How does a binder grip a surface where small nonpolar side chains lie among aspartates, histidines and other polar groups? It has to cover the greasy parts without leaving buried polar atoms unpaired. That is the problem facing this nanobody on a flowering-plant peptidyl-tRNA hydrolase.

Target sequence: KQTTGRKLRTMLSLLPLRLSSPVASTLPGAAYLLPGLTRIPILRTPPRASMSAAASTPDAAPSPAAAAPAAVGEEARKEAEDVVVQYVVLRRDLADAWPLGSVVAQGCHAAVAAVWAHRDHPDTAAYCAPGNLDSMHKVTLEVKGETQLKNLAEKLEAAGVRYKLWIEQPENIPTCIATAPCPKSQVASFFRKLKLCK

Starting nanobody: QVQLQESGGGLVQAGGSLRLSCAASGTISNIIIEGWYRQAPGKEREFVAAINTGGSTYYADSVKGRFTISRDNAKNTVYLQMNSLKPEDTAVYYCAVYKLDSVTGPLRLYWGQGTQVTVSS

Modelled complex:
């Protein structure tokens, strides 16, 4: 396995070529199994559409016919147009130390597991629907290392965010977090200060 | 863009029924899933029910067996039939639509203005 903390010596000749192969991605579409195989209840709050869109806008009470109803409606509509994405958080220390293919695999593991574990939630069902398969937008971020990744996982767990923390074997180390697909505004506070993984 | 108008809310006694409607207008292409969320005072908004374009339905555990979602494609309208209502069903109910802005996305979640449902004991 290529998941040793420092180097993946036994997997160097394997990883770069195998992970970048487009042929592997053309394997049978039948592997895209039916959503809803498990009927897991999913009670996830929708976005809080009113917060930032109504920044300096007062309540609609004082002048309901004037700009307030139209302005409030447009700002509330913009917040209600929340983008559904999947966040992926990698470790910078692994990105610097591991072959690129091994790092990419951590993201794939976490992202697929988060989707499958939460497949009965409408956010996930919409994200994975046939019409969205050519889009499936992600935001890929980084933290410095294992401690920061674990701290993030604890915050997500405490807030009830649907996510997967990927634990790579045989080393038994956390390598990546992926949220289940979600509207950005619902989770923005957890990710706003994190850097894009470059 | 897509506009969502809810109707059918109101006051009802426990054990009663209501049917909510959500009419979609404007840009209604590329809708993936339509559904309902609700928000009780002091609580976070929660998922209630959804239906995709193929007719598959999804329900929160708290409403299974009591609520039924359906769609009338000719009217671009989604219905939530709510039976055996309980006081804990009291909330503002929001119509929600998951829609692609274009074939390359992004996938967005759109909301209606909400309709009040109050279930008295």
């Amino acid at each position: 396995k290529q998941t040793t903390g420092r180097k993946l010596r036994t997997m160097l000749s394997l990883l770069p070529l195998r992970l970048s192969s487009p042929v592997a991605s053309t394997l049978p579409g039948a592997a895209y199994l039916l959503p809803g195989l498990t009927r897991i209840p999913i009670l996830r709050t929708p976005p809080r559409a009113s917060m930032s869109a109504a920044a300096s806008t007062p309540d609609a009470a004082p002048s309901p016919a004037a700009a307030a109803p139209a302005a409030v409606g447009e700002e509330a509509r913009k917040e209600a147009e929340d983008v559904v994405v999947q966040y992926v958080v990698l470790r910078r220390d692994l990105a610097d130390a591991w072959p690129l293919g091994s790092v990419v695999a951590q993201g794939c593991h976490a992202a697929v597991a988060a989707v499958w574990a939460h497949r009965d939630h409408p956010d996930t069902a919409a994200y994975c629907a046939p019409g969205n398969l050519d889009s499936m937008h992600k935001v890929t971020l980084e933290v410095k290392g294992e401690t920061q990744l674990k701290n993030l996982a604890e915050k997500l767990e405490a807030a009830g965010v649907r996510y997967k923390l990927w634990i790579e074997q045989p080393e038994n180390i956390p390598t990546c977090i992926a949220t289940a697909p979600c509207p950005k505004s619902q989770v923005a506070s957890f990710f706003r200060k994190l850097k894009l993984c470059k | 863009q897509v506009q969502l108008q809810e109707s059918g809310g109101g006051l009802v006694q426990a054990g009663g029924s209501l049917r909510l409607s959500c009419a979609a207008s404007g840009t209604i292409s590329n809708i993936i899933i339509e559904g309902w969320y609700r928000q009780a005072p002091g609580k976070e908004r929660e998922f209630v029910a959804a239906i995709n374009t193929g007719g598959s339905t999804y329900y929160a555990d708290s409403v299974k067996g009591r609520f039924t979602i359906s769609r009338d494609n000719a009217k671009n309208t989604v219905y939530l039939q709510m039976n055996s209502l309980k006081p804990e069903d009291t909330a503002v109910y929001y119509c929600a639509v998951y829609k692609l802005d274009s074939v390359t996305g992004p996938l967005r979640l759109y909301w209606g203005q909400g309709t009040q449902v109050t279930v008295s004991s």

All structures and binding outcomes here come from computation, and none has been measured. Numbering runs sequentially along each chain rather than following an antibody scheme. Each design is made from, and compared with, the best so far, called the incumbent.

## Design 1

The first substitutions are p.Arg108Asp/p.Leu109Arg, in CDR3. Arg108 lies against target Glu81, Asp82 and Val83, hydrogen bonding to the Glu81 backbone. Leu109 pairs its backbone with target Asp82 and touches Pro183.

The pair is predicted to weaken binding greatly, leaving no reliable pose. An aspartate beside the target's carboxylates may be repelled, though either substitution could be responsible.

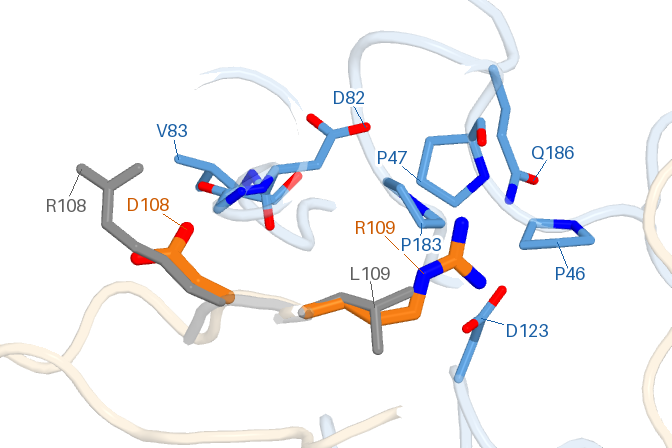
p.Arg108Asp/p.Leu109Arg on the earlier pose, with old side chains gray, new ones orange, and target residues, including Glu81, Asp82 and Pro183, blue. Each close-up shows one of several predicted models, with close polar atoms joined by dashes; the text follows the consensus of the predictions, so the two can differ.

## Design 2

In CDR3, p.Leu107Tyr replaces a leucine that nestles against target Val84, Ala126, Tyr127 and Asn132 and shares a backbone hydrogen bond with Val84.

This is a much poorer predicted binder, with no dependable placement. The space probably cannot accommodate a longer, rigid phenol.

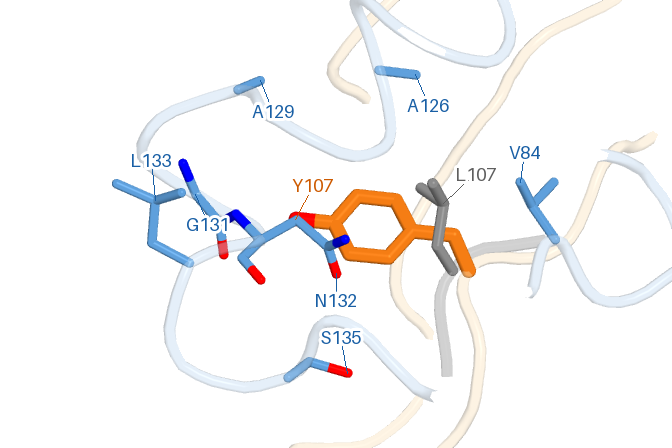
p.Leu107Tyr on the earlier pose, near target Val84, Ala126 and Asn132.

## Design 3

Next comes p.Ile32Arg/p.Gly105Val. Ile32 in CDR1 rests on target Ala126 and Ala129, while Gly105 in CDR3 grazes target Ser135.

Predicted binding weakens sharply, and the pose is uncertain. Arginine may suit the alanines poorly, or valine may restrict a loop that needs glycine's flexibility.

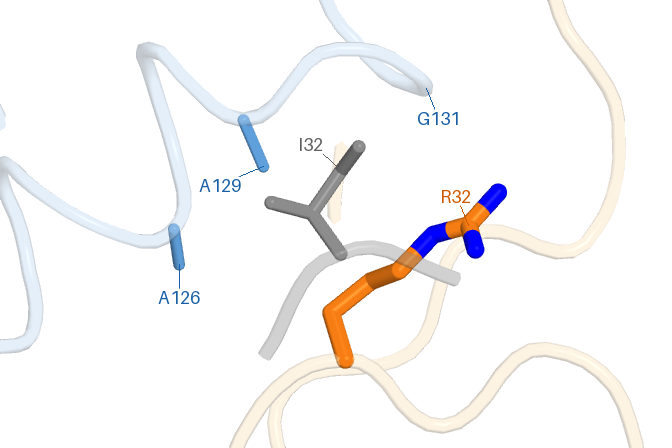
p.Ile32Arg beside target Ala126, Ala129 and Gly131.

## Design 4

With p.Tyr98Asp, CDR3 exchanges a tyrosine that contacts target Val84, Pro122, Asp123 and Ala126 and hydrogen bonds to Asp123.

The result is a far poorer predicted binder whose contacts cannot be assigned. Aspartate likely gives up the ring's packing while bringing like charges together.

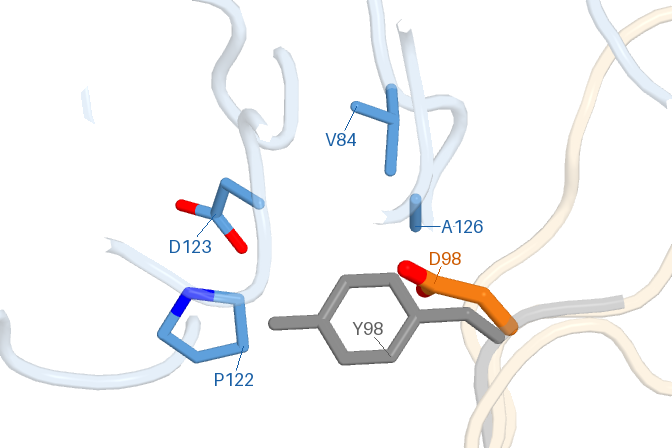
p.Tyr98Asp on the earlier pose, with target Val84, Pro122, Asp123 and Ala126.

## Design 5

The substitution p.Tyr98Val puts a small hydrophobe in place of the same ring beside target Pro122 and Asp123.

It too is predicted to weaken binding greatly, without a settled pose. Charge repulsion therefore cannot explain both results, suggesting that tyrosine's reach, hydrogen bonding or both matter.

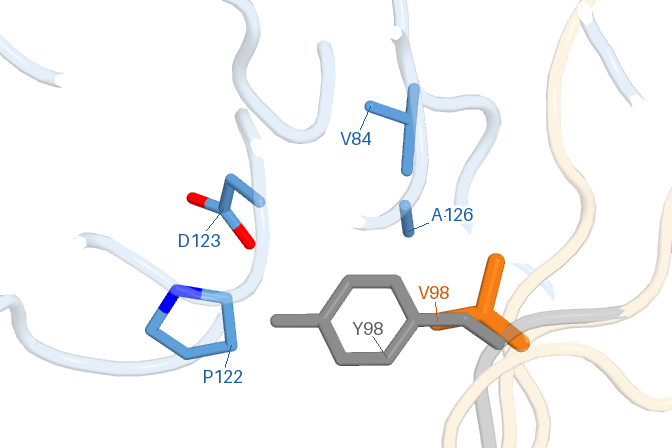
p.Tyr98Val on the earlier pose, facing target Val84, Pro122, Asp123 and Ala126.

## Design 6

Here p.Ile32Trp/p.Leu107Thr alters the isoleucine on target Ala126 and Ala129 and the leucine against target Val84 and Tyr127.

Predicted binding is much weaker, and no trustworthy arrangement emerges. Threonine may underfill the leucine's space or tryptophan may crowd the alanines, but their effects cannot be separated.

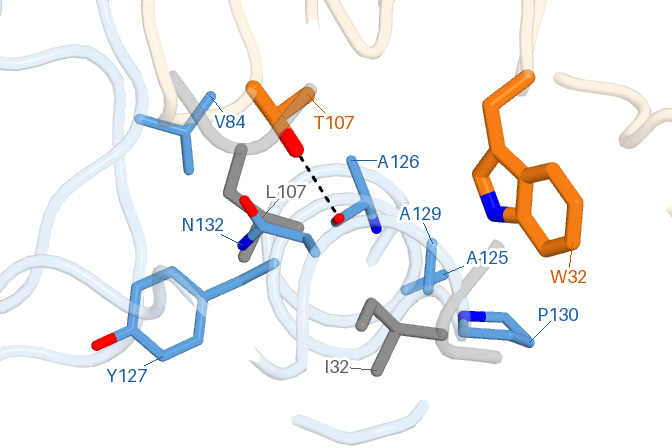
p.Ile32Trp/p.Leu107Thr among target Val84, Ala126, Tyr127 and Ala129.

## Design 7

The pair p.Tyr58Leu/p.Leu100Val changes a CDR2 tyrosine lying on target Ala125 and a CDR3 leucine touching target Gly131 and Asn132.

This is a better predicted binder and becomes the incumbent. Leu58 only brushes target Asp120, Pro122 and Ala125, and Val100 skims Gly131 and Asn132. In the shifted pose, binder Tyr98 gains a hydrogen bond to the target's Asp123 backbone, the binder's Gly105 backbone bonds to target Ser135, and binder Tyr110 meets target Ala80. Smaller side chains may let the rest settle more favorably.

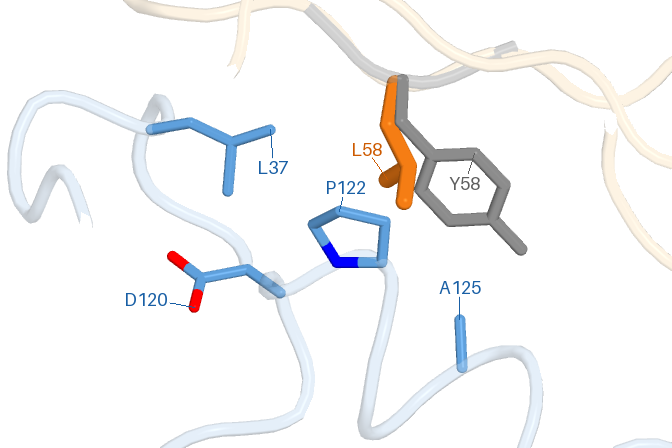
p.Tyr58Leu in the new pose, near target Asp120, Pro122 and Ala125.

## Design 8

In p.Leu58Ala/p.Gly105Ala/p.Leu107Tyr, the outgoing binder residues are the lightly engaged Leu58, the glycine bonded to target Ser135, and the leucine against target Val84.

Binding is predicted to weaken greatly, with the pose unresolved. Tyr107 had a similar effect alone, so this says little about either alanine.

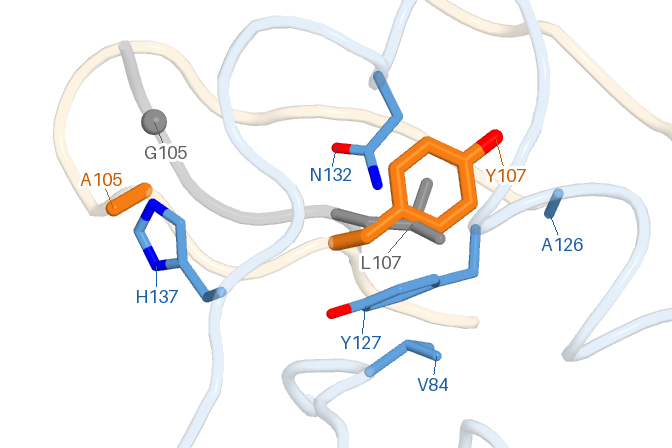
p.Gly105Ala/p.Leu107Tyr on the earlier pose, with target Val84, Tyr127 and His137.

## Design 9

The substitution p.Pro106Leu replaces a CDR3 proline sitting against target Val83 and His137.

It is predicted to strengthen binding and is carried forward. Leu106 keeps the same partners. As the pose moves, binder Leu109 picks up target Pro183, while binder Thr104 loses a backbone hydrogen bond to target His137. A freer backbone or longer nonpolar side chain may improve the fit.

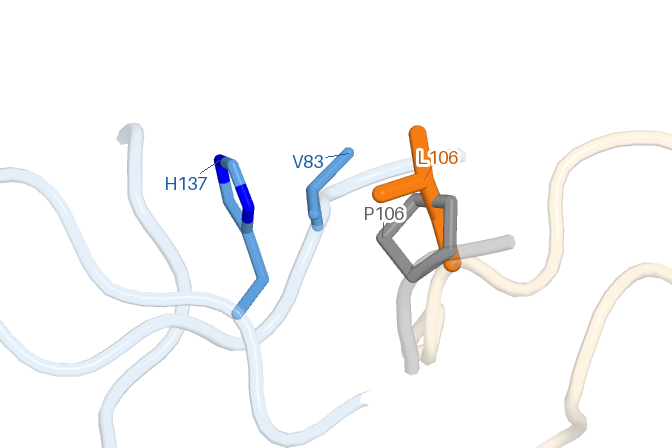
p.Pro106Leu in the new pose, against target Val83 and His137.

## Design 10

Now consider p.Ile32Phe/p.Tyr59Thr. Ile32 currently touches target Ala126 and Gly131, whereas Tyr59 in CDR2 has no lasting target contact.

The variant is a poorer predicted binder. The pose shifts, with Phe32 meeting target Ala129 and Gly131 and binder Thr59 remaining unengaged. The ring may fit poorly near target Ala126, although an indirect effect of the threonine is possible.

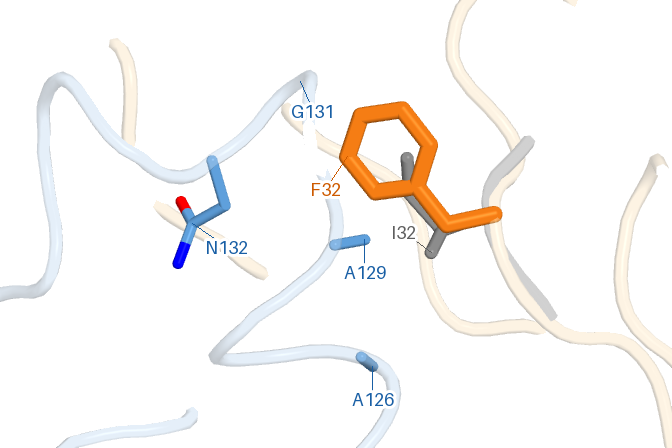
p.Ile32Phe in the new pose, beside target Ala126, Ala129 and Gly131.

## Design 11

With p.Tyr59Leu/p.Tyr98Gly/p.Gly105Tyr, the binder changes its unengaged CDR2 tyrosine, the ring bonded to target Asp123, and the glycine bonded to target Ser135.

A far poorer predicted binder results, lacking a credible pose. Judging by designs 4 and 5, removing Tyr98 could suffice to explain this.

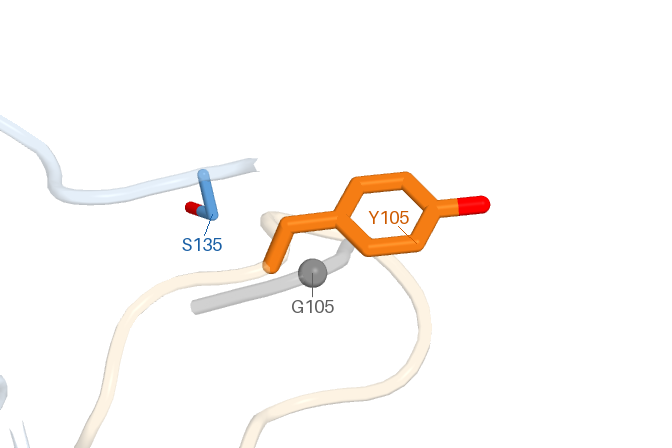
p.Gly105Tyr on the earlier pose, next to target Ser135.

## Design 12

In CDR1, p.Ile33Val shortens a side chain resting on target Ala125 and Ala126.

Predicted binding is essentially unchanged, so the incumbent stays. Val33 retains target Ala126 in a shifted pose, and binder Ile32 leaves target Gly131. The extra carbon appears dispensable.

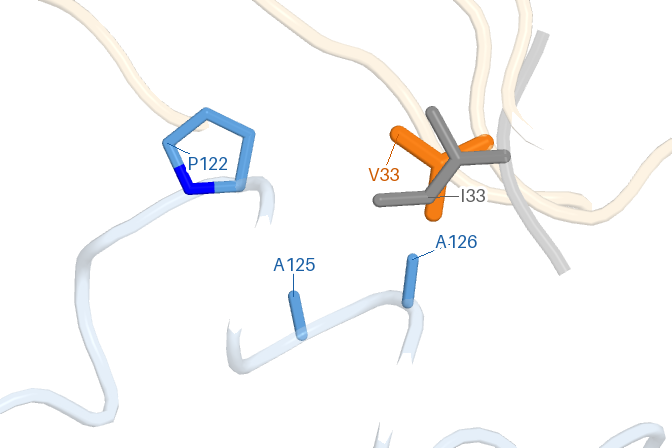
p.Ile33Val near target Pro122, Ala125 and Ala126.

## Design 13

At the end of CDR3, p.Leu109Tyr/p.Tyr110Phe replaces the leucine that pairs with target Asp82 and touches Pro183, plus a tyrosine grazing target Ala80.

Together they are predicted to weaken binding severely, and the new contacts are unreliable. Crowding at binder position 109 seems likelier than a need for the Tyr110 hydroxyl, but neither is tested alone.

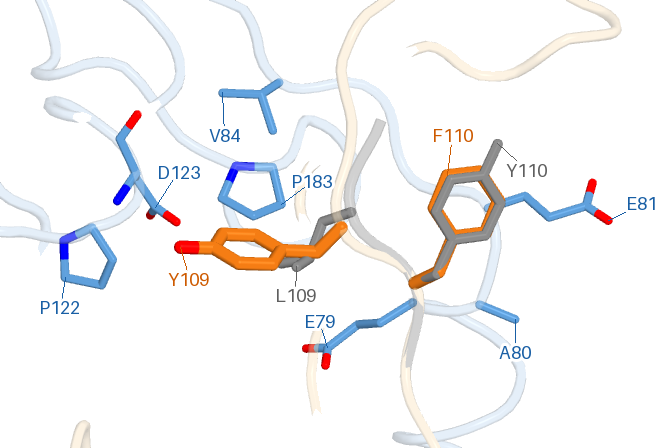
p.Leu109Tyr/p.Tyr110Phe on the earlier pose, around target Ala80, Glu81 and Pro183.

## Design 14

The combination p.Ile32Val/p.Ile33Val/p.Gly54Glu trims the isoleucines covering target Ala125, Ala126 and Gly131, and adds charge at a CDR2 position without a steady partner.

Predicted binding strengthens, making this the incumbent. The pose adjusts, placing Val32 on target Ala126 and Ala129 and Val33 on target Ala125 and Ala126. Binder Glu54 makes no persistent contact. Val33 alone was neutral, and the contacts do not reveal what produces the gain.

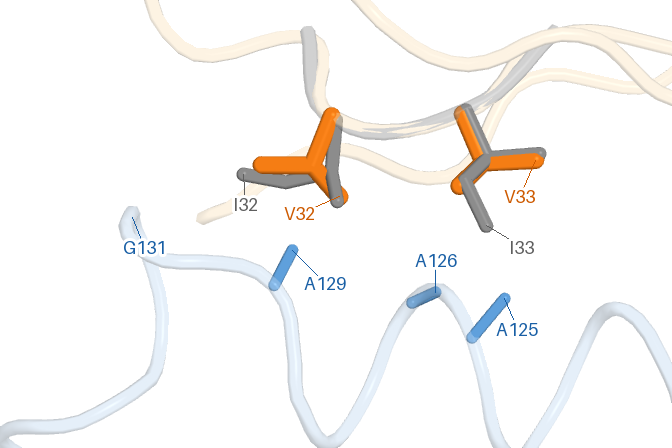
p.Ile32Val/p.Ile33Val in the new pose, over target Ala125, Ala126 and Ala129.

## Design 15

The substitution p.Glu34Thr removes a CDR1 charge that has no consistent target partner.

Predicted binding stays about level, and the incumbent is kept. Although the pose moves, Thr34 is likewise unengaged, which probably explains the indifference.

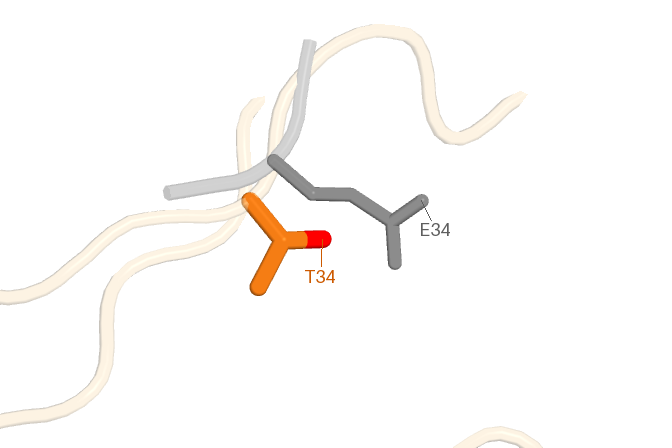
p.Glu34Thr, with no target residue close enough to draw.

## Design 16

With p.Val32Met, a longer, flexible side chain replaces the valine on target Ala126 and Ala129.

This is a comparable predicted binder, so valine stays. In a shifted pose, Met32 keeps those partners and also reaches target Gly131. Extra length seems tolerated but unrewarded.

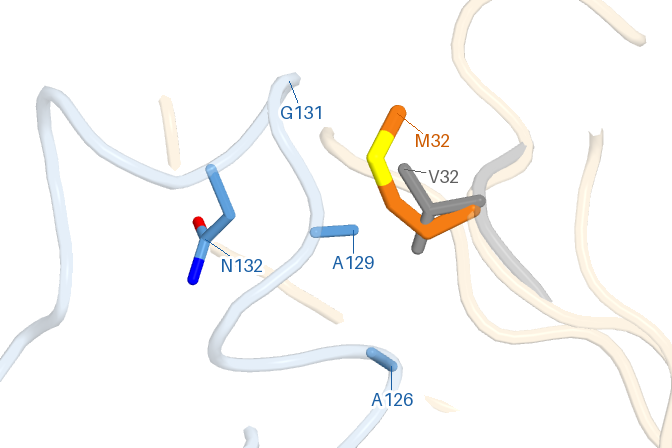
p.Val32Met in the new pose, alongside target Ala126, Ala129 and Gly131.

## What the predictions favor

Design 14 is the best overall and a far better predicted binder than the start. It carries p.Ile32Val/p.Ile33Val/p.Gly54Glu/p.Tyr58Leu/p.Leu100Val/p.Pro106Leu, and its interface is modelled with confidence.

Final nanobody: QVQLQESGGGLVQAGGSLRLSCAASGTISNIVVEGWYRQAPGKEREFVAAINTEGSTLYADSVKGRFTISRDNAKNTVYLQMNSLKPEDTAVYYCAVYKVDSVTGLLRLYWGQGTQVTVSS

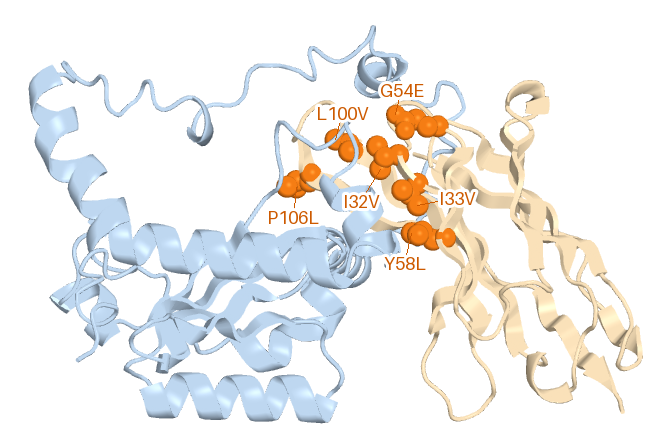
The final complex, with the target pale blue, the binder pale orange, and side chains that differ from the start as orange spheres.

The predictions favor an interface built on CDR3. The clearest preferences are Tyr98, packed and hydrogen bonded at target Asp123, and Leu107, lodged among target Val84, Ala126, Tyr127 and Asn132. Leucine is preferred over proline at binder position 106, against target Val83 and His137, and this is the only gain traced to a single substitution.

Around that core, they favor aliphatic side chains at binder positions 32 and 33 over the target's alanines, with Leu58 and Val100 supported only as a pair. Framework Phe47 rests on target Pro122 but is never varied.

They disfavor shrinking Tyr98 or putting tyrosine at 107. More tentatively, since these substitutions come only in combinations, they argue against aromatics or arginine at 32, replacing Gly105, aspartate at 108, and arginine or tyrosine at 109.